The target is large ribosomal subunit protein bL17 from a candidate division Zixibacteria bacterium.

Target sequence: MGHQDKVKKLGRTKPHREAMLANMAMSLFQHRLIKTTDARAKALRPVVDRLISTAKKNTLASKRQVAKTIHVKEVFKKFYAEIVPQFADRDSGFTRVVKLGVRRGDGAPVSVIELLTEKPEENKDAKGKKDKKAKKIAAK

Starting minibinder: GESLRERILRRWDRLMAIAKRVFRDKREYEKNKRNLKEMLERVKTEDDLEQFERILDFFEELLEENQ

Here is the predicted structure of the unmutated complex.
Amino acid sequence: MGHQDKVKKLGRTKPHREAMLANMAMSLFQHRLIKTTDARAKALRPVVDRLISTAKKNTLASKRQVAKTIHVKEVFKKFYAEIVPQFADRDSGFTRVVKLGVRRGDGAPVSVIELLTEKPEENKDAKGKKDKKAKKIAAK
Amino acid sequence: GESLRERILRRWDRLMAIAKRVFRDKREYEKNKRNLKEMLERVKTEDDLEQFERILDFFEELLEENQ
Repeated sequence: MGHQDKVKKLGRTKPHREAMLANMAMSLFQHRLIKTTDARAKALRPVVDRLISTAKKNTLASKRQVAKTIHVKEVFKKFYAEIVPQFADRDSGFTRVVKLGVRRGDGAPVSVIELLTEKPEENKDAKGKKDKKAKKIAAK
Repeated sequence: GESLRERILRRWDRLMAIAKRVFRDKREYEKNKRNLKEMLERVKTEDDLEQFERILDFFEELLEENQ
């Protein structure tokens, strides 16, 4: 029964992974777009989903829970003031992972994870389909 | 002079021309172009535009490695 030594090495790995994902989540909420690998993006999505879902409860307990991950005050304020309200009507679909390609040398998949926030004037930004100059500005 | 959005759009034309040559599959090129354009359409603030420019830096590095 020598297989009970299971825990300490795995537990130390878990805190480092959680710290990385917390930093990535904060970067995503601050910048709305971050570059990453496909594997990291897939790991980040459930963390982001849980943070947004928890924050929508808007209770003292939920704020304490979120603060364990979003521990930078400026990011925490932006998250509650600007990010969470944009997802009030949704329970899913908070992020999109976009694969840009694979590096030729090492084959590493290169991805961007994007926060799918609402655009205040989405019709204005999309109206350029009929106007070549407006479309050309977006294409440039 | 030139606004950040104007710099991004000027740079965009150059990068898309390179991407078209680097991606052997025309469908992959069109998919990447569409996805990046959709990202740009979602960004409104100057801070978000600066982040989008960093994504373009990353994309340019990818293209240079695959030329």

All structures and outcomes here are computed predictions, and none has been tested at the bench.

The first mutant combines I8→E and E65→F. In the binder, I8 sits on helix 1 with no lasting target contact, while E65 on helix 3 just grazes the target's R103 and R104. With these changes, the binder is predicted to bind far less avidly than the starting design, which remains the current lead. The mutant cannot be placed reliably on the target. A charge at position 8 might disturb the binder's own packing, or phenylalanine might suit the target's basic loop poorly.

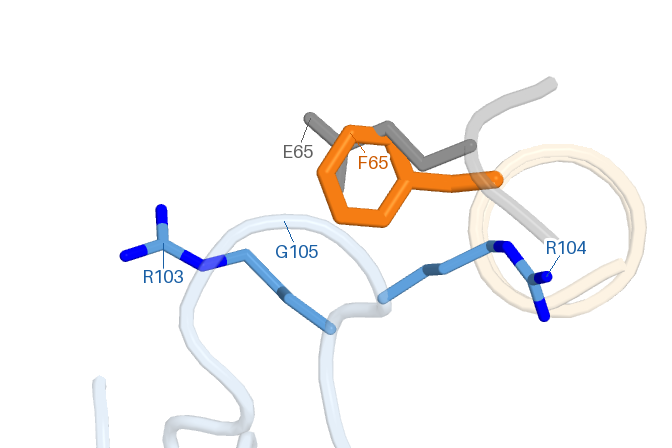
E65→F beside the target's R103, R104 and G105, with the old side chain in gray, the new one in orange and target residues in blue. Throughout, dashed lines are the polar contacts of just the one model drawn; the text follows the consensus of the predictions, so the two can differ.

Next come N32→F and E38→Y, both on helix 2, where N32 rests against the target's L100 and E38 forms a salt bridge with the target's R96. Once they are in the sequence, predicted affinity is much lower. No dependable binding mode emerges. Tyrosine cannot replace the charge facing that arginine, which is a plausible cost, although the new phenylalanine could also contribute.

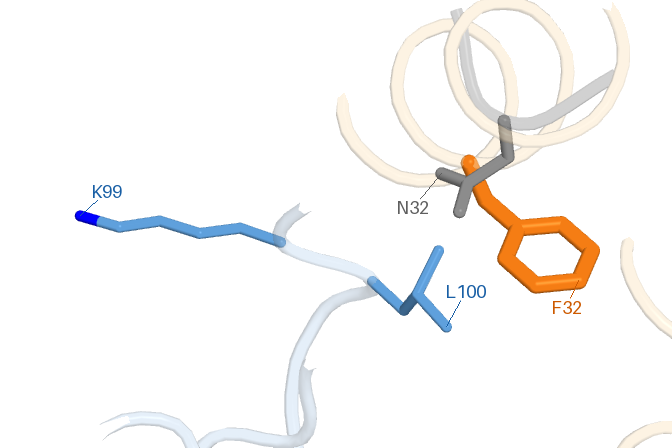
N32→F beside the target's K99 and L100.

N66→L alters the end of helix 3, where the asparagine hydrogen bonds to the backbone of the target's V102 and R104. The takeaway is that modelled binding deteriorates. The binder's placement becomes uncertain, so there are no new contacts to interpret. A hydrophobic side chain may be a poor match for the exposed backbone and arginines of this target loop.

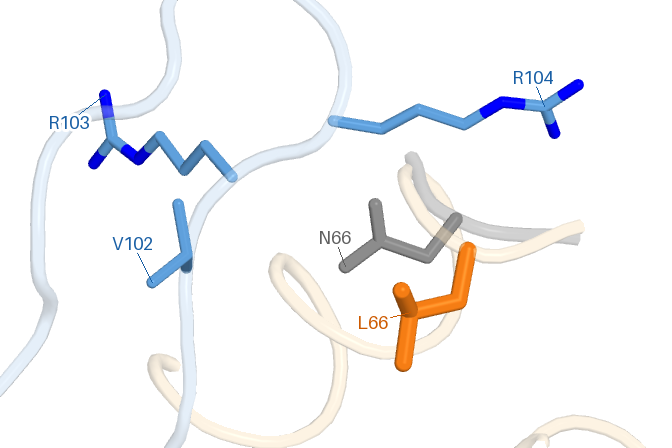
N66→L, laid onto the current lead's pose, near the target's V102, R103 and R104.

I8→Y arrives with Q51→F. The binder's I8 is outside the interface, whereas Q51 on helix 3 lies against the target's H31 and L33 and hydrogen bonds to the latter's backbone. With this pair, the prediction is that the binder may well hold the target less avidly. It finds no convincing position. Phenylalanine cannot make glutamine's hydrogen bond and may fit the site badly, but its effect cannot be separated from the tyrosine's.

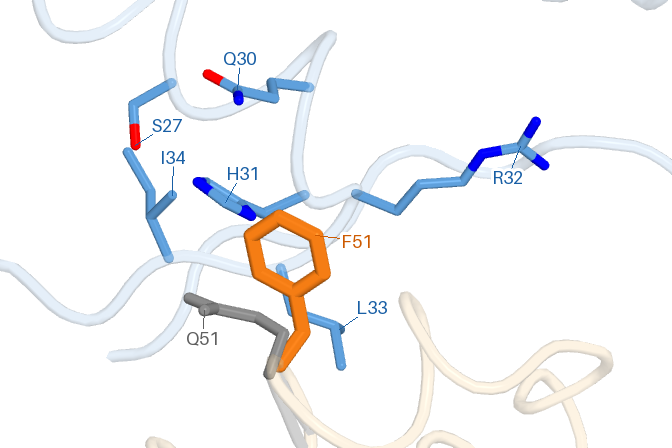
Q51→F, laid onto the current lead's pose, with the target's S27, Q30, H31, R32, L33 and I34.

D13→H and N66→Q change a helix 1 residue with no stable target partner and the asparagine that bonds to the target's V102 and R104 backbone. Once both are in, affinity is expected to be about unchanged, and neither is kept. Neither new side chain engages the target steadily. The binder shifts, its Q67 losing a backbone hydrogen bond to the target's R104 while its E65 settles against that arginine. The asparagine's hydrogen bonds therefore look dispensable, at least with a polar replacement.

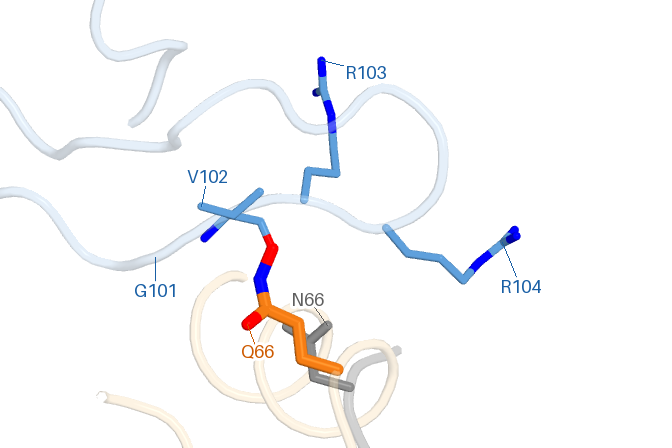
N66→Q near the target's G101, V102, R103 and R104.

D13→Y changes that same noncontacting aspartate by itself. Here the upshot is that predicted binding holds steady, so the starting design is still the current lead. The binder moves somewhat, but the tyrosine finds no lasting partner on the target, which probably explains why the ring makes so little difference.

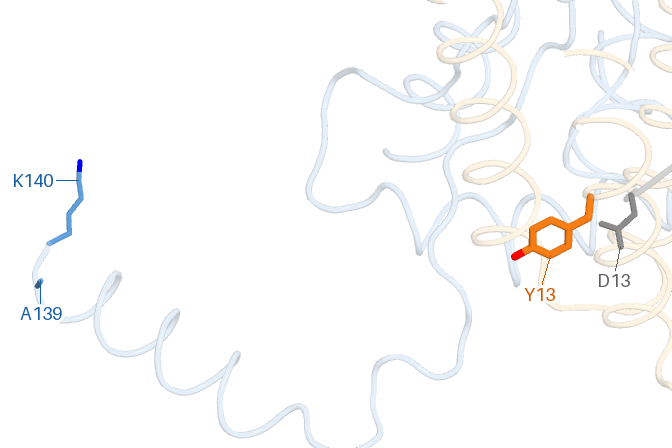
D13→Y with the target's A139 and K140.

Another mutant brings together I8→E, outside the interface, and N66→L, at the asparagine that reaches the backbone of the target's V102 and R104. With both, the binder is expected to bind far less avidly. No trustworthy complex forms. The loss is larger than for N66→L alone, suggesting that the glutamate carries its own cost, perhaps because isoleucine helps hold the binder's helices together.

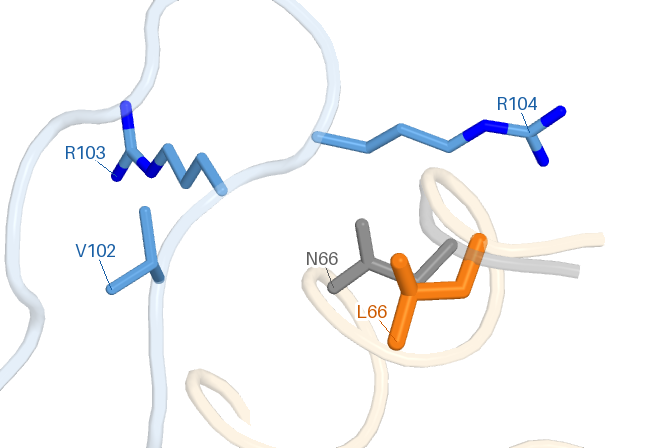
N66→L in this double mutant, laid onto the current lead's pose, beside the target's V102, R103 and R104.

D48→E adds a methylene to a helix 3 aspartate that only brushes the target's H31 and R32. Once it is in the sequence, computed affinity is much higher, and this mutant becomes the current lead. E48 lies against the target's R32 and L33 and forms a salt bridge with that arginine, so the extra reach probably lets the same charge meet its partner. The whole binder also shifts. Its R42 and K44 gain hydrogen bonds to the backbone of the target's T117 and E118, respectively, while its C-terminal end gives up some contacts with the target's V102 to R104 loop.

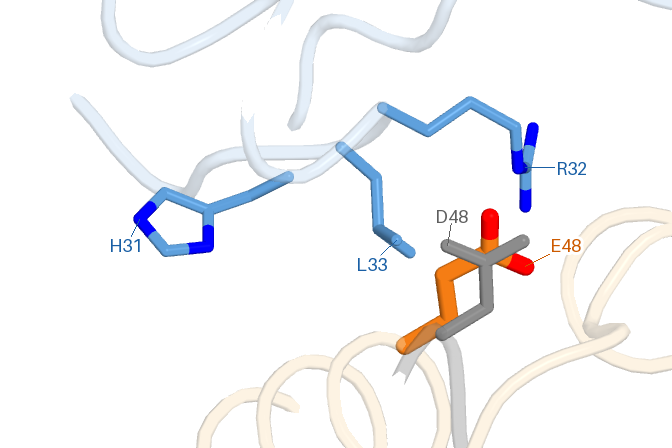
D48→E beside the target's H31, R32 and L33.

I55→M replaces a helix 3 residue now nestled against the target's L33, L100 and V112. The takeaway for this change is that predicted binding deteriorates, and isoleucine stays. Methionine keeps the target's L100 and V112 but loses L33, and several peripheral contacts rearrange. In this setting, a compact, branched side chain may fill the hydrophobic patch better than a flexible one.

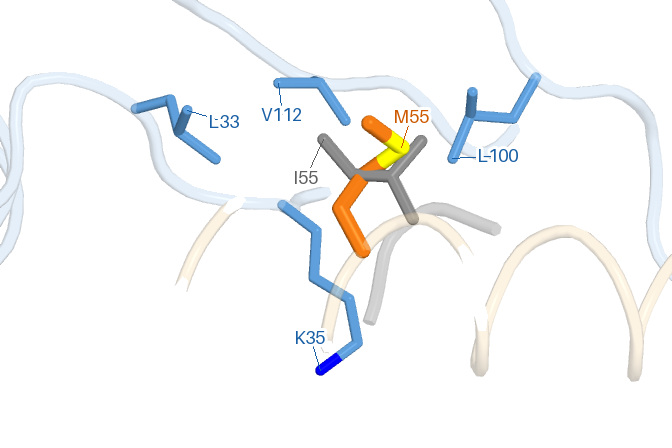
I55→M among the target's L33, K35, L100 and V112.

W12→Y and D13→R alter neighbours on helix 1, neither in steady contact with the target. With them, the binder may well bind more avidly, according to the prediction, and both join D48→E in the current lead. The new residues make no steady target contact either, so direct contacts do not explain the gain. Elsewhere, the binder's E48 picks up the target's H31 and a salt bridge to its K78, while the binder's D47 and K44 lose their hydrogen bonds to the target's H31 and E118.

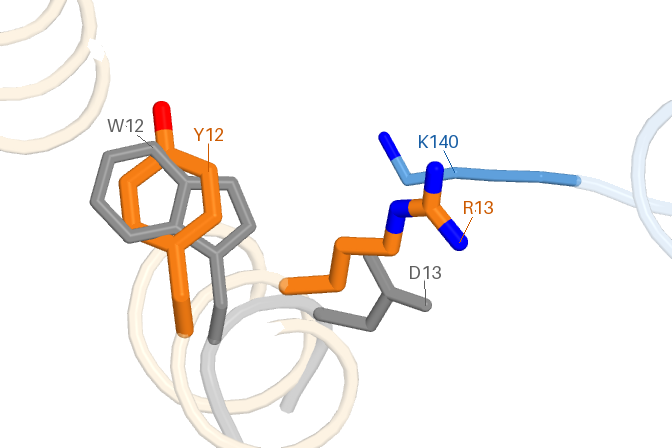
W12→Y and D13→R with the target's K140, the old binder laid onto the new pose.

R42→L is paired with Q51→M. R42 on helix 2 forms a salt bridge with the target's E114, leans on its L116 and K119 and bonds to its T117 backbone, although the target's R96 and K119 put positive charge close by. The binder's Q51 rests on the target's H31 and L33. Once both changes are in, modelled affinity is lower. The binder docks differently, with L42 disengaged and M51 against the target's R32, L33 and E114. Either the lost polar contacts or the methionine's new packing could be responsible.

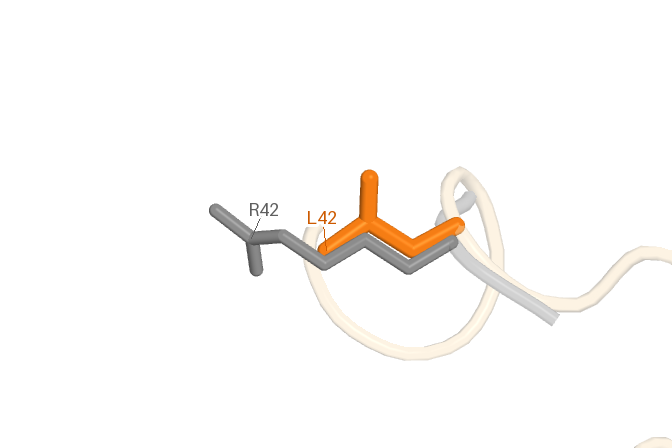
R42→L, the old binder laid onto the new pose, with no target residue near enough to draw.

E38→Q neutralizes the helix 2 glutamate that pairs with the target's R96. The upshot is that binding is predicted to weaken. Glutamine has no persistent target contact, and the binder adopts a different orientation. Since the two side chains are nearly the same size, the charge is probably what matters, helping to register helix 2 against the target's strand.

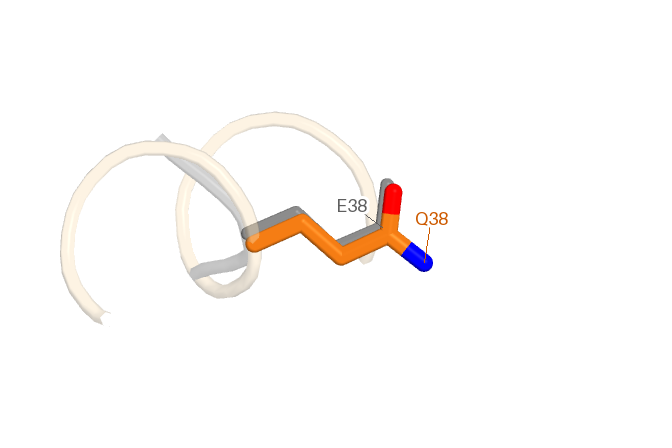
E38→Q, the old binder laid onto the new pose, with no target residue within drawing range.

In the mutant carrying M39→W and D47→Q, the methionine being replaced sits on helix 2 against the target's L33, V98 and V112, and the helix 3 aspartate skims the target's Q30 and H31. With these changes, the binder is predicted to bind much less avidly. It sits differently, with W39 against the target's R96, V98 and E114 and Q47 against its E118. The indole may be too bulky for methionine's hydrophobic niche, though neither change is tested alone.

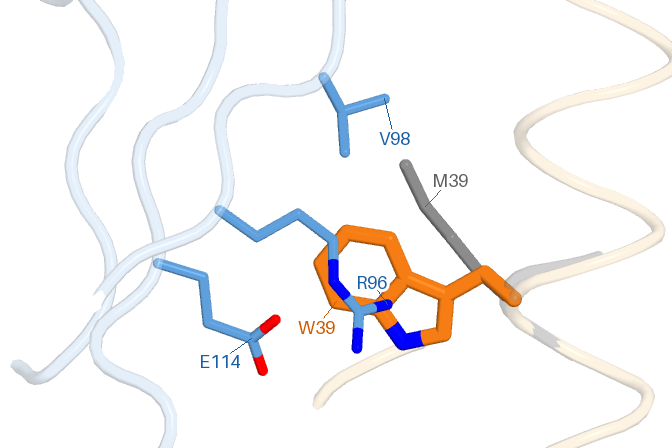
M39→W with the target's R96, V98 and E114, the old binder laid onto the new pose.

N32→R and K37→Y both fall on helix 2. The binder's N32 now only grazes the target's K99 and L100, and its K37 has no regular target partner. Once the pair is in the sequence, expected affinity is higher, and both are carried into the current lead. The new arginine hydrogen bonds to the backbone of the target's L100, Y37 stays out of the interface, and the binder's E65 gains a hydrogen bond to the target's R104 backbone. Arginine's reach to the strand is an appealing explanation, but an indirect contribution from tyrosine remains possible.

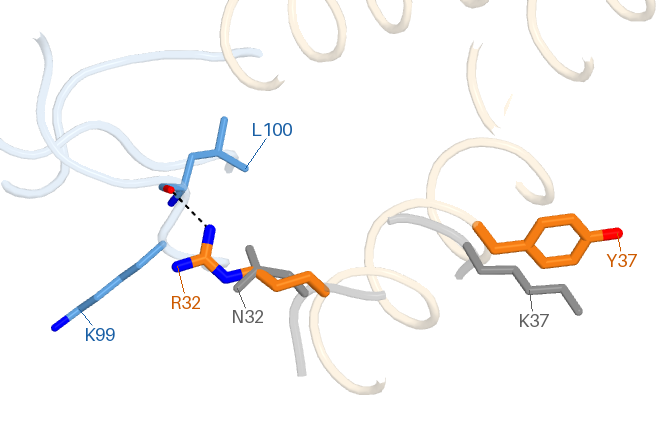
N32→R and K37→Y with the target's K99 and L100.

R42→E comes with I55→M, reversing the charge that sits among the target's E114, L116, T117 and K119 and replacing the isoleucine on its L33 and V112. The takeaway is that computed binding holds about steady, and the current lead stands. E42 forms a salt bridge with the target's R96, while M55 touches its L33, V98 and V112. As the binder shifts, its E38 loses the bridge to that same arginine and its R32 trades the backbone hydrogen bond for packing. Gains and losses may roughly cancel, which would explain why methionine's earlier cost does not show.

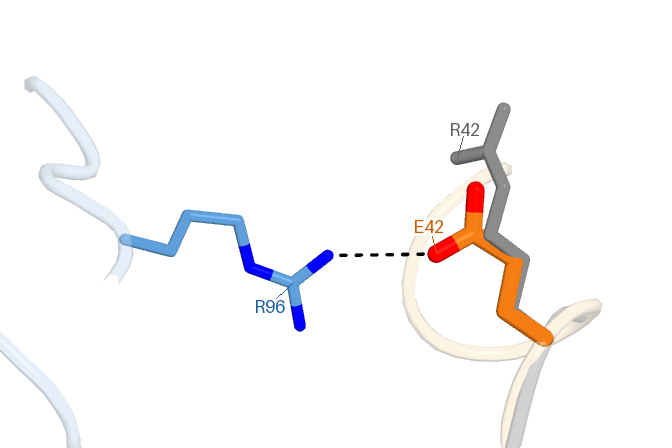
R42→E beside the target's R96, the old binder laid onto the new pose.

E48→Y and E65→W put aromatics at opposite ends of helix 3. E48 has salt bridges with the target's R32 and K78, and E65 has a salt bridge and a backbone hydrogen bond with the target's R104. With both replaced, the binder is expected to bind far less avidly. Y48 still lies against the target's H31 and R32 and hydrogen bonds to its R32, K78 and Q30 backbone, while W65 merely rests on the target's R104. Neutral contacts seem a poor substitute for charge pairs at these basic sites, though the loss cannot be divided between them.

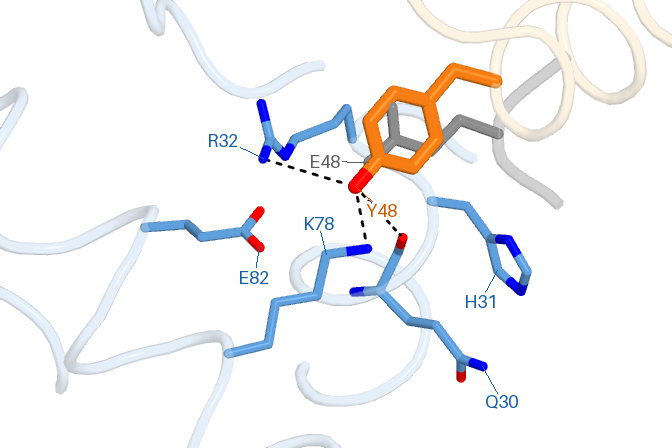
E48→Y among the target's Q30, H31, R32, K78 and E82.

R42→K and E65→H change the arginine bridging to the target's E114 and the glutamate bridging to its R104. Once they are in, predicted affinity is essentially unchanged, and neither is adopted. The binder takes up a different position, where K42 has no steady contact and H65 lies against the target's R103 while bonding to its R104 backbone. Neither salt bridge appears indispensable, perhaps because the new arrangement compensates.

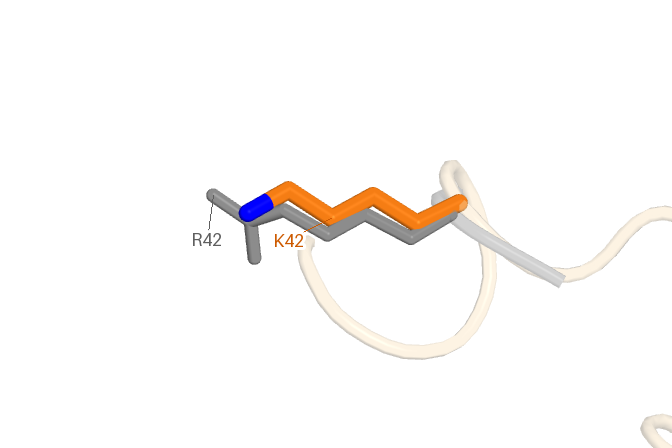
R42→K, the old binder laid onto the new pose, with no target residue close enough to show.

R32→M and Q51→S replace the binder's arginine that bonds to the target's L100 backbone and the glutamine resting on the target's H31 and L33. The upshot is that modelled binding deteriorates sharply. M32 only skims the target's V98, K99 and L100, and S51 hardly reaches its H31 and L33. Methionine's side chain cannot donate the hydrogen bond and serine is probably too short, so either could contribute, despite some added packing along helix 2.

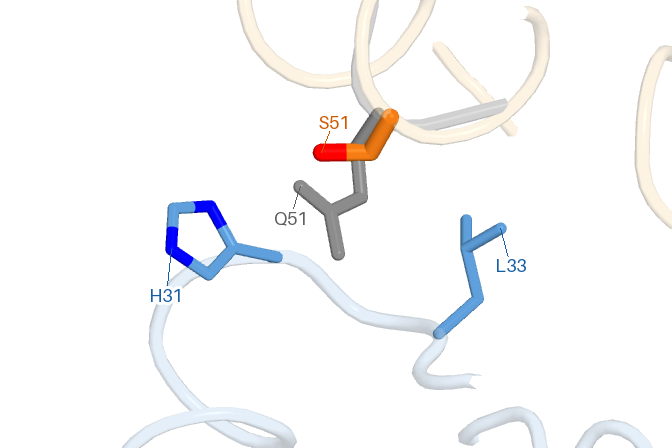
Q51→S beside the target's H31 and L33.

The best design overall carries W12→Y, D13→R, N32→R, K37→Y and D48→E. Its modelled interface is well defined, and it is predicted to bind far better than the starting design.

Final sequence: GESLRERILRRYRRLMAIAKRVFRDKREYEKRKRNLYEMLERVKTEDELEQFERILDFFEELLEENQ

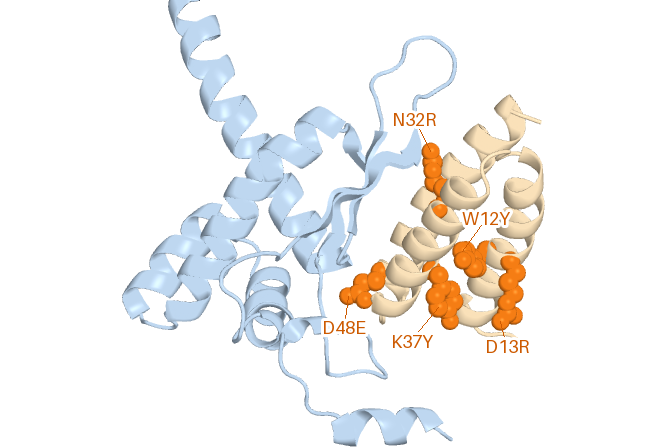
The whole final complex, with the target in pale blue, the binder in pale orange and the side chains that differ from the start as orange spheres.

Against this target, the predictions favor a hydrophobic centre flanked by polar side chains long enough to reach their partners. The binder's M39, I55, F58 and L62 cover the target's strand residues L33, V98, L100, V110 and V112. Methionine at 39 and isoleucine at 55 are the safer choices, while 58 and 62 are never varied. The clearest preferences, each isolated by a single change, are for glutamate over aspartate at binder position 48, facing the target's R32 and K78, and for glutamate over glutamine at 38, facing its R96.

Paired changes more tentatively favor arginine at binder position 32 to reach the target's L100 backbone, glutamine at 51 against its H31 and L33, and a polar residue at 65 that can bond to its R104 backbone. The binder's R42 looks replaceable despite its many contacts, and its Y12 and R13 help as a pair without steadily touching the target. The predictions argue against a charge at binder position 8 and leucine at 66 and, again only from paired changes, against large aromatics at 32, 38, 39, 48, 51 and 65.